A small helical protein faces a mixed chemical problem on the 3-oxoacyl-[acyl-carrier-protein] reductase of the Vibrio harveyi group. The site is built largely from loops, where nonpolar side chains lie among exposed backbone groups, lysines and arginines. A binder must cover the nonpolar surface without stranding polar groups away from water. Nothing here is measured in a laboratory; every structure and every effect is a computer prediction.

The target sequence: MKKTIMITGCSRGIGFELCSYFLSKEFRVVGTARKKEDLEKLKSMGADALQYEANNEESIENLISQVKAKYDCIDFLINNVGVAKVNLIEEVTFEDFDEVMNVNFKSTFFITSKLAHLIKKSKNGRIINISSILSSMPQKGFSCYSASKSAMESYTKSAALEFASHNVTVNTIAPGFVETEMLQVIDSKKLSRMKKSIPLKRFCSPHEISHLVEFLISEQAGYITGSVISINGGLSL

The starting binder, 74 residues in three helices: DDSERDFEEFMRQLERFLRVFENDDNDELSLLVAIYILAQQLRRAISGNDGDDDERRNRRAIRAFQRALRRVDR

Here is the predicted structure of the unmutated complex.
């Protein structure tokens, strides 16, 4: 039987790579995106593409309703949606704070909560939350973003304890600098300085993230739960 | 619609980025991490549509980003 993997935020970057990777491994992939053009692309690849905007409670409920109408079981949930905003602390608006917290934390919380019963039906259910190096390596201008990712990492630990009795593991992956298409708009000297700042002297490939996810969802990873797993080439220890 | 909203938000984030990093004494790693994060924000603003308006917005966002990088990293 095909295993079902649900991935949020699949339009570009890590989420897109994960969708592509697991489709190639003959998983049933449920992928979300906000924009029509991204949904059409995911559908053309063979994914079950569902519209979802993470900062909207109605959109969460609609997503859950669609998933429950089609699936009795979700084996693996990858919470990958995220947004960053730059703000000086004294200039943070309620709207910016709410968007960052809603997208990065509230959506993960409630998608997991509302799909919990479907995940618990899996023989070896898995939940993976995609965090950021900024949770352990904060920077000025990113207080809301860092806080939202740290909240998600803390939630991972509590969720891991609650899901354990159903043989479901809950973990977080915290990537560093990942090679994405948008890095090409940065000049080569700055890119070289970025690579130089990383102990392994290169960016993480998106495929390396896919391999880590594939291991964490495997039966062999069944003793790993409640962990925050860094994959950053040594950039943050 | 969504593309224009995303573009306007990115332009606001560039202005805020400049307020944080321009005319301040930034350590090397802090600046490079911020540039990386802002590049990911640029990705959110880029439309995949082939319309002339979408392509012009995309080029404006990219050029604005690159100008901001030159201003903070002299």
């Amino acid at each position: 039987m095909k295993k079902t993997i649900m991935i949020t935020g699949c339009s570009r970057g890590i989420g897109f790579e994960l969708c592509s990777y697991f489709l190639s491994k003959e998983f049933r992939v449920v992928g979300t995106a906000r924009k029509k053009e991204d949904l059409e692309k995911l559908k053309s690849m063979g994914a079950d593409a569902l519209q979802y905007e993470a900062n909207n409670e109605e959109s969460i409920e609609n997503l859950i309703s669609q998933v429950k109408a089609k699936y009795d079981c979700i084996d693996f949930l990858i919470n990958n949606v995220g947004v960053a905003k730059v703000n000086l602390i004294e200039e943070v608006t309620f709207e910016d704070f709410d968007e960052v917290m809603n997208v990065n934390f509230k959506s993960t919380f409630f998608i997991t909560s509302k799909l919990a019963h479907l995940i618990k039906k899996s023989k070896n259910g898995r939940i993976i939350n995609i965090s950021s190096i900024l949770s352990s390596m904060p920077q000025k201008g990113f207080s809301c973003y860092s806080a939202s990712k740290s909240a998600m990492e803390s939630y991972t630990k509590s969720a891991a304890l609650e899901f354990a009795s159903h043989n479901v593991t809950v973990n977080t992956i915290a990537p560093g600098f990942v090679e994405t298409e948008m890095l090409q708009v940065i000049d080569s000297k700055k890119l070289s300085r970025m690579k130089k700042s990383i102990p392994l002297k290169r960016f993480c490939s998106p495929h390396e993230i896919s391999h880590l996810v594939e291991f964490l969802i495997s039966e062999q990873a069944g003793y790993i739960t409640g962990s925050v797993i860094s994959i950053n080439g040594g950039l943050s220890l | 619609d969504d593309s224009e909203r995303d573009f306007e938000e990115f332009m606001r984030q560039l202005e805020r980025f400049l307020r944080v990093f321009e005319n301040d004494d930034n350590d090397e790693l802090s600046l490079l991490v911020a540039i990386y994060i802002l590049a990911q924000q640029l990705r959110r603003a880029i439309s995949g549509n082939d319309g002339d308006d979408d392509e012009r917005r995309n080029r404006r966002a990219i050029r604005a980003f690159q100008r901001a990088l030159r201003r903070v990293d002299r």

Each variant carries one or more replacements in the parent, the best design up to that point, and is compared with it.

The combination Phe21Leu, Glu28Lys and Leu32Asp appears, in the prediction, to hurt binding severely. At the end of the binder's first helix, Phe21 rests on target Lys140, whereas leucine finds no lasting partner. In the second helix, Lys28 gives up a salt bridge to target Arg193, and Asp32 forms one while still touching target Met194. Binder Asp24 also loses its bridge to Lys140. Relocating an ion pair evidently fails to offset the combined damage, and the parent stays.

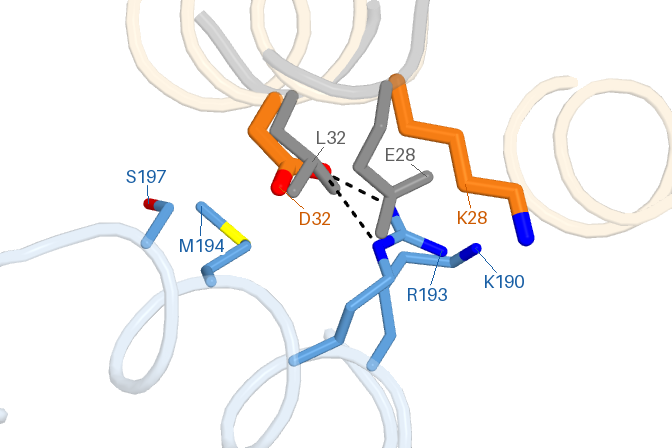
Leu32Asp and Glu28Lys near target Arg193 and Met194, with old side chains gray, new ones orange and target residues blue. Each close-up shows one of several predicted models, with close polar atoms joined by dashes; the description keeps to bonds found in a majority of the models.

The Gln66Tyr variant is predicted to bind about as well as the parent. Both residues, in the third helix, hydrogen-bond to the backbone of target Val185. The ring adds packing there, but binder Ile62 loses its own contact with that valine, so the exchange may simply balance. It is not retained.

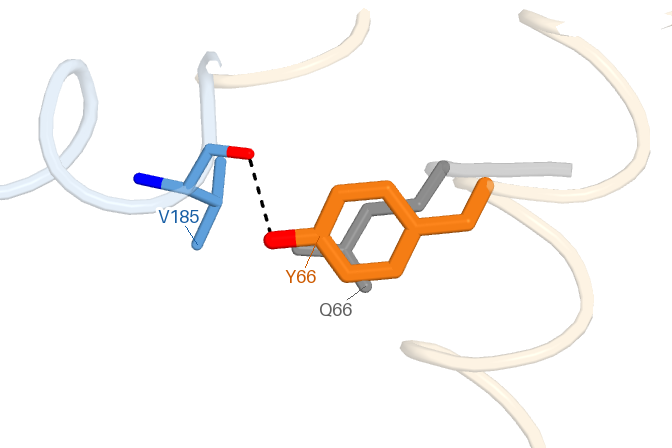
Gln66Tyr beside target Val185.

Arg5Met, Glu28Ile and Tyr36Phe together are predicted to reduce affinity, and are dropped. The first two remove the binder's salt bridges to target Glu53 and Arg193. In the second helix, Phe36 keeps the packing against target Phe177 and Leu183 and extends it, but lacks the hydroxyl with which tyrosine can bond to the backbone of target Val178. Added nonpolar contact seems a poor return for these polar interactions, though their separate worth is unknown.

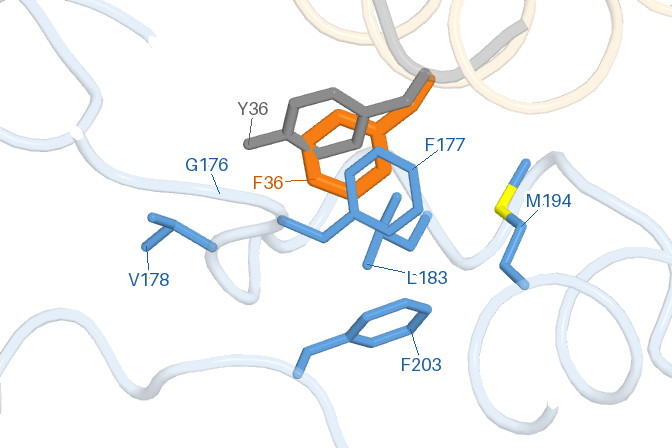
Tyr36Phe among target Phe177, Val178, Leu183 and Phe203.

Gln41Met counts as a gain for predicted binding. Glutamine, in the second helix, touches target Ala84 and hydrogen-bonds to its backbone. Methionine forfeits that bond but lies along target Ala84, Lys85 and Val86. A flexible, unbranched, nonpolar chain probably suits this loop because it can follow the surface without burying an amide. This variant becomes the parent.

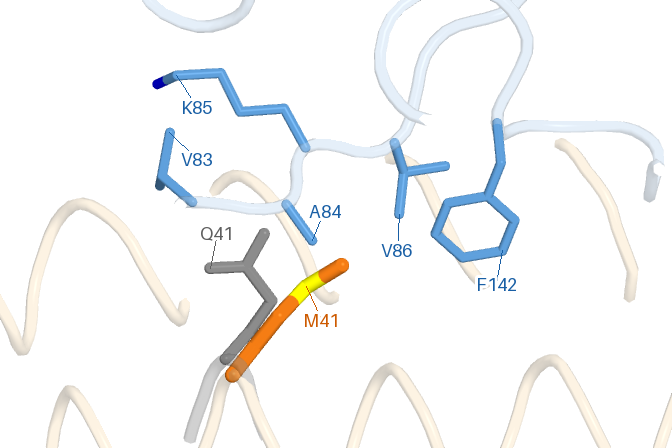
Gln41Met beside target Ala84, Lys85 and Val86.

Ala34Tyr, Met41Glu and Arg44Pro, all in the second helix, appear to weaken modelled binding. Tyr34 reaches target Val86 and Phe142, where alanine only grazed the latter. Glu41 abandons methionine's packing for a salt bridge to target Arg12. Pro44 leaves the like-charged target Arg34 for target Glu181 and Met182, but proline cannot donate a helical backbone hydrogen bond. Lost packing or a disturbed helix could each be responsible, and the parent is kept.

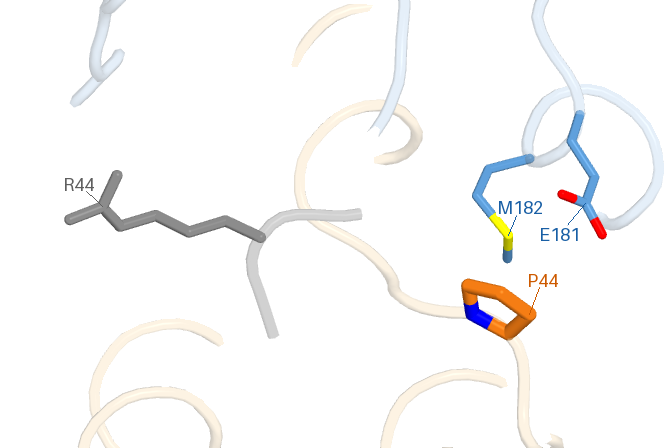
Arg44Pro near target Glu181 and Met182, with the old binder laid onto the new pose.

The variant with Asp6Tyr, Val20Trp and Tyr36Phe is predicted to bind far worse and is discarded. In the first helix, Tyr6 exchanges salt bridges with target Arg34 and Lys35 for a hydrogen bond and packing at Arg34. Trp20 gains target Val86 but loses Gly141, and binder Phe21 and Asn26 lose hold of target Lys140, which suggests that the indole crowds this loop. Phe36 again lacks the bond to target Val178. Blame cannot be apportioned.

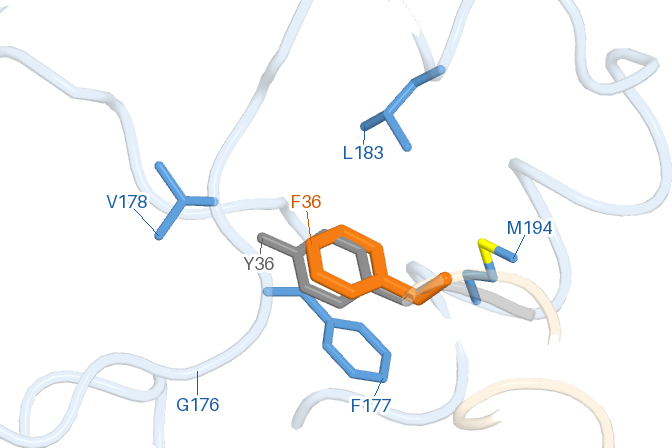
Tyr36Phe with target Phe177, Val178 and Leu183.

Leu29Lys is predicted to preserve affinity and leaves the parent in place. Leucine, early in the second helix, contacts target Met137; lysine contacts both Met137 and Leu235. Its methylene chain can plausibly stand in for leucine while the charged tip remains in water.

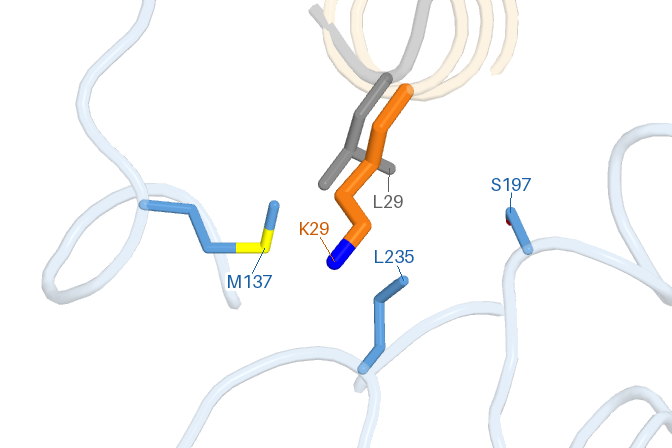
Lys29 replacing leucine near target Met137 and Leu235.

Asp2Glu, Asp6Asn and Leu32Phe make little difference to computed binding and are not adopted. Near the binder's amino terminus, Glu2 moves from target Lys35 to a salt bridge with target Arg34, while Asn6 loses its bridges to both. Phe32 adds target Phe177 and Ser197 to leucine's partners, Arg193 and Met194. One acid may be substituting for another, and the larger ring brings no evident net benefit.

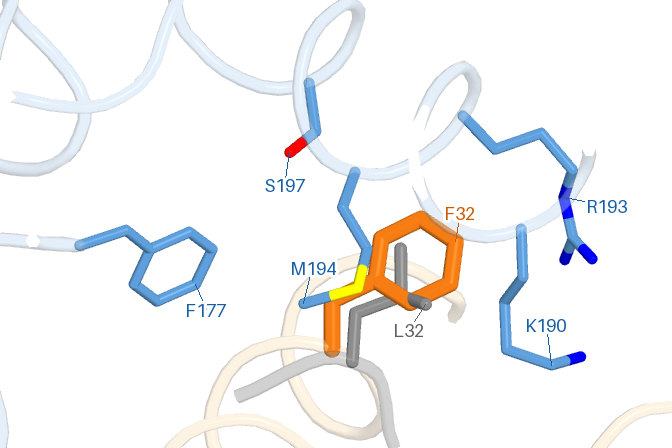
Leu32Phe among target Phe177, Arg193, Met194 and Ser197.

Phe21Val, Ile35Trp and Met41Leu appear in the model to impair binding greatly, so the parent stands. Val21 no longer reaches target Lys140. Trp35, in the second helix, loses isoleucine's contact with target Met194 and only brushes Lys190. Leu41 keeps target Ala84 alone of methionine's partners. All the new residues are hydrophobic, yet each packs less, suggesting that shape and reach matter beyond hydrophobicity.

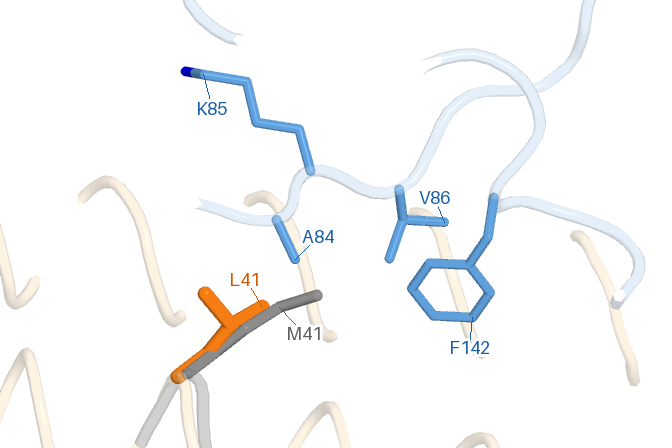
Met41Leu beside target Ala84, Lys85 and Val86.

With Arg16Asn, Val33Ile and Ile37Met, the binder is predicted to hold the target better. Asn16, in the first helix, gives up a salt bridge to target Asp96 but hydrogen-bonds to target Asn87 and the backbone of Val86, a task suited to a short amide. In the second helix, Ile33 keeps valine's contacts with target Gln139 and Phe177. Met37 retains target Leu134 and Phe142 and extends to Tyr145, consistent with methionine's affinity for aromatic rings. The credit cannot be divided, and all three pass into the new parent.

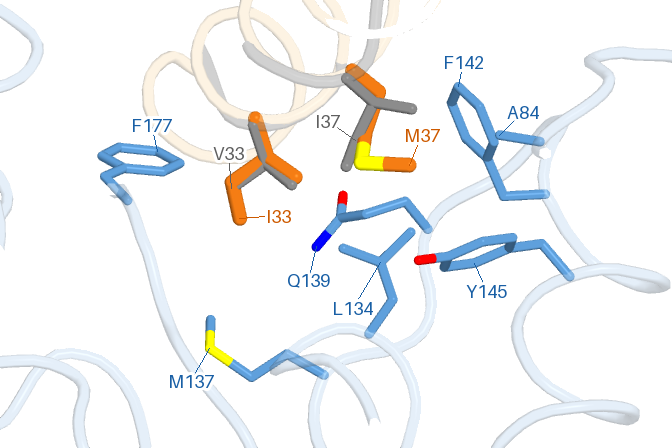
Val33Ile and Ile37Met among target Leu134, Gln139, Phe142, Tyr145 and Phe177.

Val20Ile, Phe21Tyr and Asp50Glu are expected to maintain affinity and are set aside. Ile20 keeps most of valine's contacts but loses target Gly141. Tyr21 loses target Phe142, stays against Lys140 and hydrogen-bonds to its backbone, apparently an even trade. Binder position 50, in a loop, has no persistent target partner with either acid.

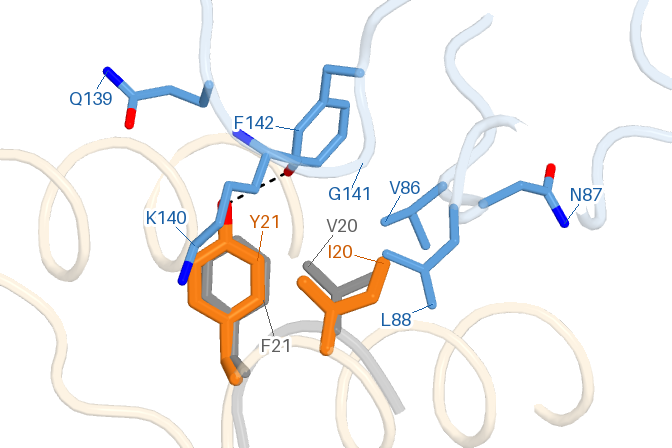
Val20Ile and Phe21Tyr near target Leu88, Lys140, Gly141 and Phe142.

Phe21Tyr, Leu29Lys and Asp50Glu amount to no real change in predicted binding. Tyr21 makes the same trade, and Glu50 stays clear of the target. Lys29 keeps leucine's packing on target Leu235, adds Met137 and bonds to the Leu235 backbone. An exposed hydrogen bond may offer little over one to water. The parent is unchanged.

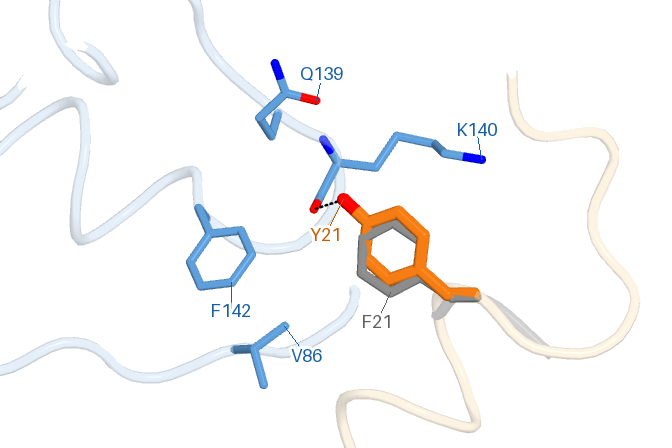
Phe21Tyr beside target Lys140 and Phe142.

Ile35Thr appears neutral for modelled binding and is not kept. The smaller, more polar side chain touches target Lys190 instead of Met194, while binder Tyr36 picks up Met194, perhaps compensating. Binder Asp73 loses its salt bridge to target Arg193 at no apparent cost.

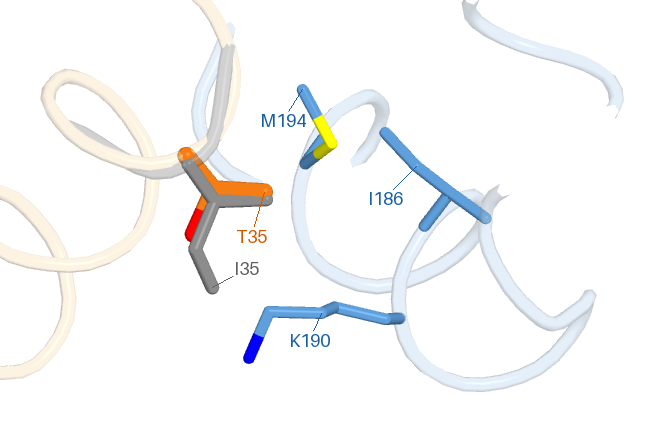
Ile35Thr near target Lys190 and Met194.

The Arg44Lys variant is expected to bind much as the parent does, and is passed over. Arginine packs against target Val83, close to the like charge of target Arg34; lysine instead hydrogen-bonds to the backbone of target Gly82. The charge is conserved, and the two arrangements seem about equivalent.

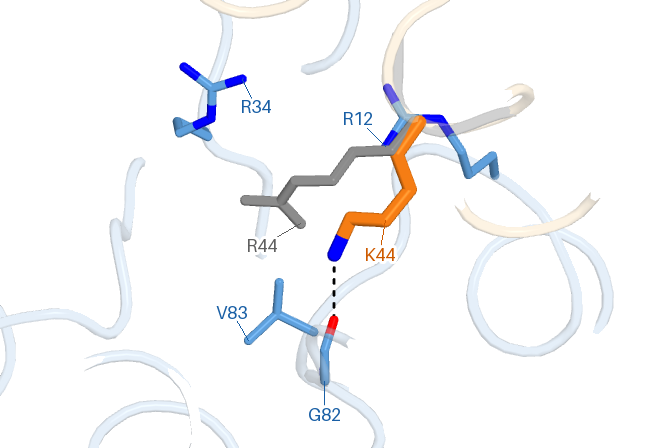
Arg44Lys near target Arg34, Gly82 and Val83.

Asp2Tyr, Leu32Tyr and Arg43Gly are predicted to leave affinity intact without displacing the parent. Tyr2 spreads from target Lys35 onto target Arg34, Gln51 and Glu53. Tyr32 adds target Ser197 and a hydrogen bond to Arg193, while binder Glu28 loses its bridge to that arginine. Gly43, late in the second helix, surrenders packing on target Arg12 and Met182, making only a backbone hydrogen bond to the former. Gains and losses may cancel.

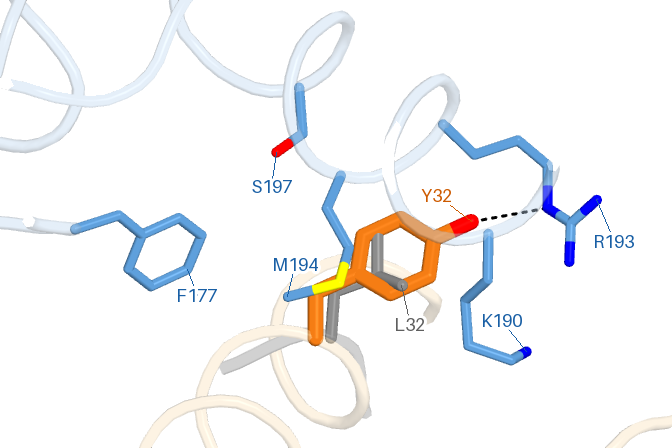
Leu32Tyr among target Arg193, Met194 and Ser197.

Phe21Tyr, Leu32Tyr and Asn49Gln register as neither gain nor loss in computed binding, and are not carried forward. The tyrosines repeat their hydrogen bonds to target Lys140 and Arg193. In the binder's loop, Gln49 still touches target Glu37 but loses asparagine's hydrogen bond to it. These polar exchanges seem to be worth little overall.

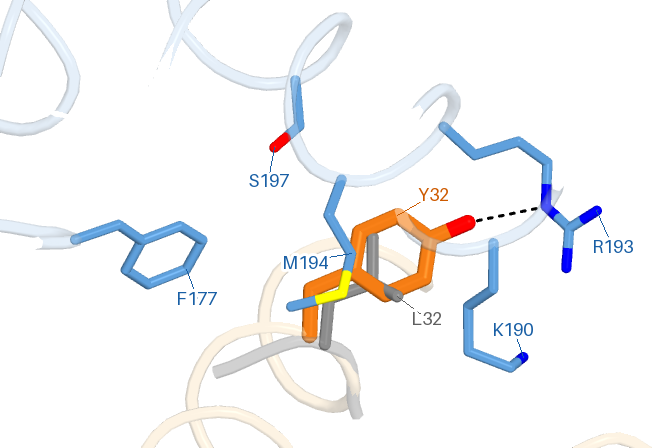
Leu32Tyr with target Phe177, Arg193 and Ser197.

Leu32Asn, Arg43His and Arg44Ser appear to have little effect on predicted binding, and the parent remains. Asn32 keeps target Met194, trading Arg193 for Phe177 and a hydrogen bond to Lys190. His43 preserves the packing on target Arg12 and Met182 and adds a backbone hydrogen bond to Arg12. Ser44 leaves target Val83 and makes only glancing contacts. Position 32 thus seems not to require a hydrophobe.

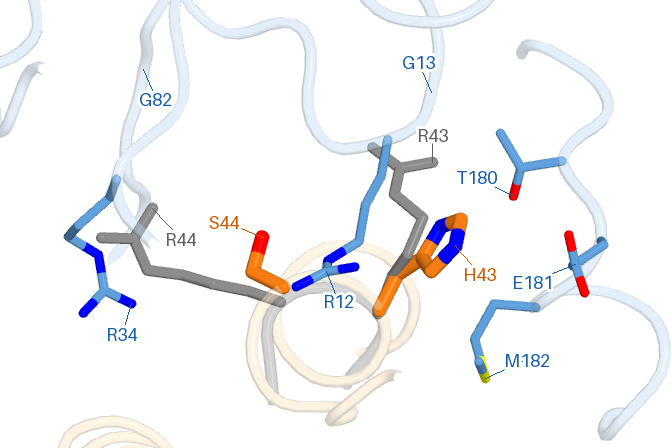
Arg43His and Arg44Ser near target Arg12, Arg34 and Met182.

The Arg44Glu variant is predicted to bind about equally well and is not adopted. Reversing the charge removes the like-charge approach to target Arg34 and creates a salt bridge to target Arg12. Packing on target Val83 disappears, as does a backbone bond from binder Ile46 to Arg12. Since lysine and serine are also tolerated, charge here probably matters little.

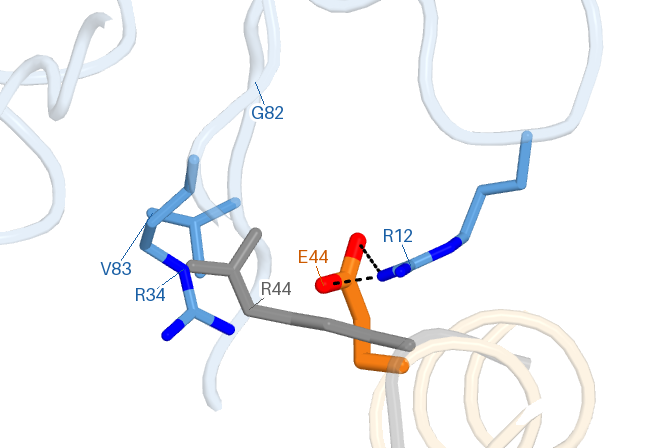
Arg44Glu near target Arg12, Arg34 and Val83.

The best design overall carries Arg16Asn, Val33Ile, Ile37Met and Gln41Met. It is predicted to bind better than the starting design, with a confidently modelled interface.

Its sequence: DDSERDFEEFMRQLENFLRVFENDDNDELSLLIAIYMLAQMLRRAISGNDGDDDERRNRRAIRAFQRALRRVDR

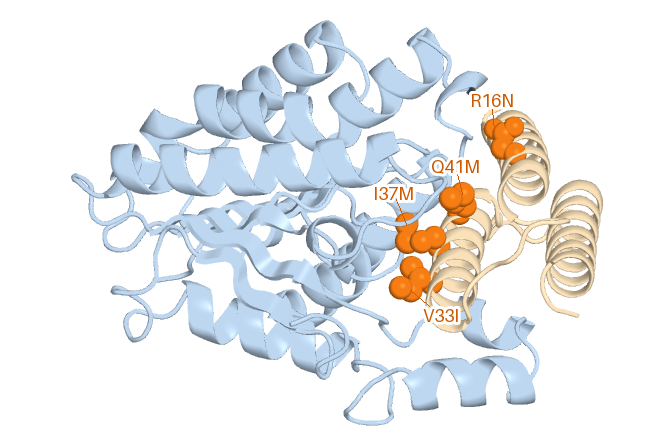
The final complex, with the target pale blue, the binder pale orange and side chains that differ from the start as orange spheres.

The predictions favor a second helix that lays flexible nonpolar side chains along the target. The clearest case is methionine at binder position 41, against target Ala84, Val86 and Phe142 in the final model. Met37, reaching target Tyr145, Ile33, against target Phe177, and Asn16, bonding to target Val86 and Asn87, are favored as a group.

They also favor keeping an aromatic ring at binder position 21 against target Lys140, a modest aliphatic residue at 20, Tyr36 for its bond to target Val178, and Glu28 near target Arg193. These preferences are less certain, because the unfavorable replacements came in combinations, and the Glu28 bridge can lapse without a net penalty. With the same caution, the things to avoid are tryptophan at 20 or 35, leucine or valine at 21, leucine or glutamate at 41, and proline at 44. Binder positions 2, 29, 32, 43, 50 and 66 accept substitution, as does 44 with lysine, serine or glutamate, but extra rings and polar contacts in these places bring no predicted gain.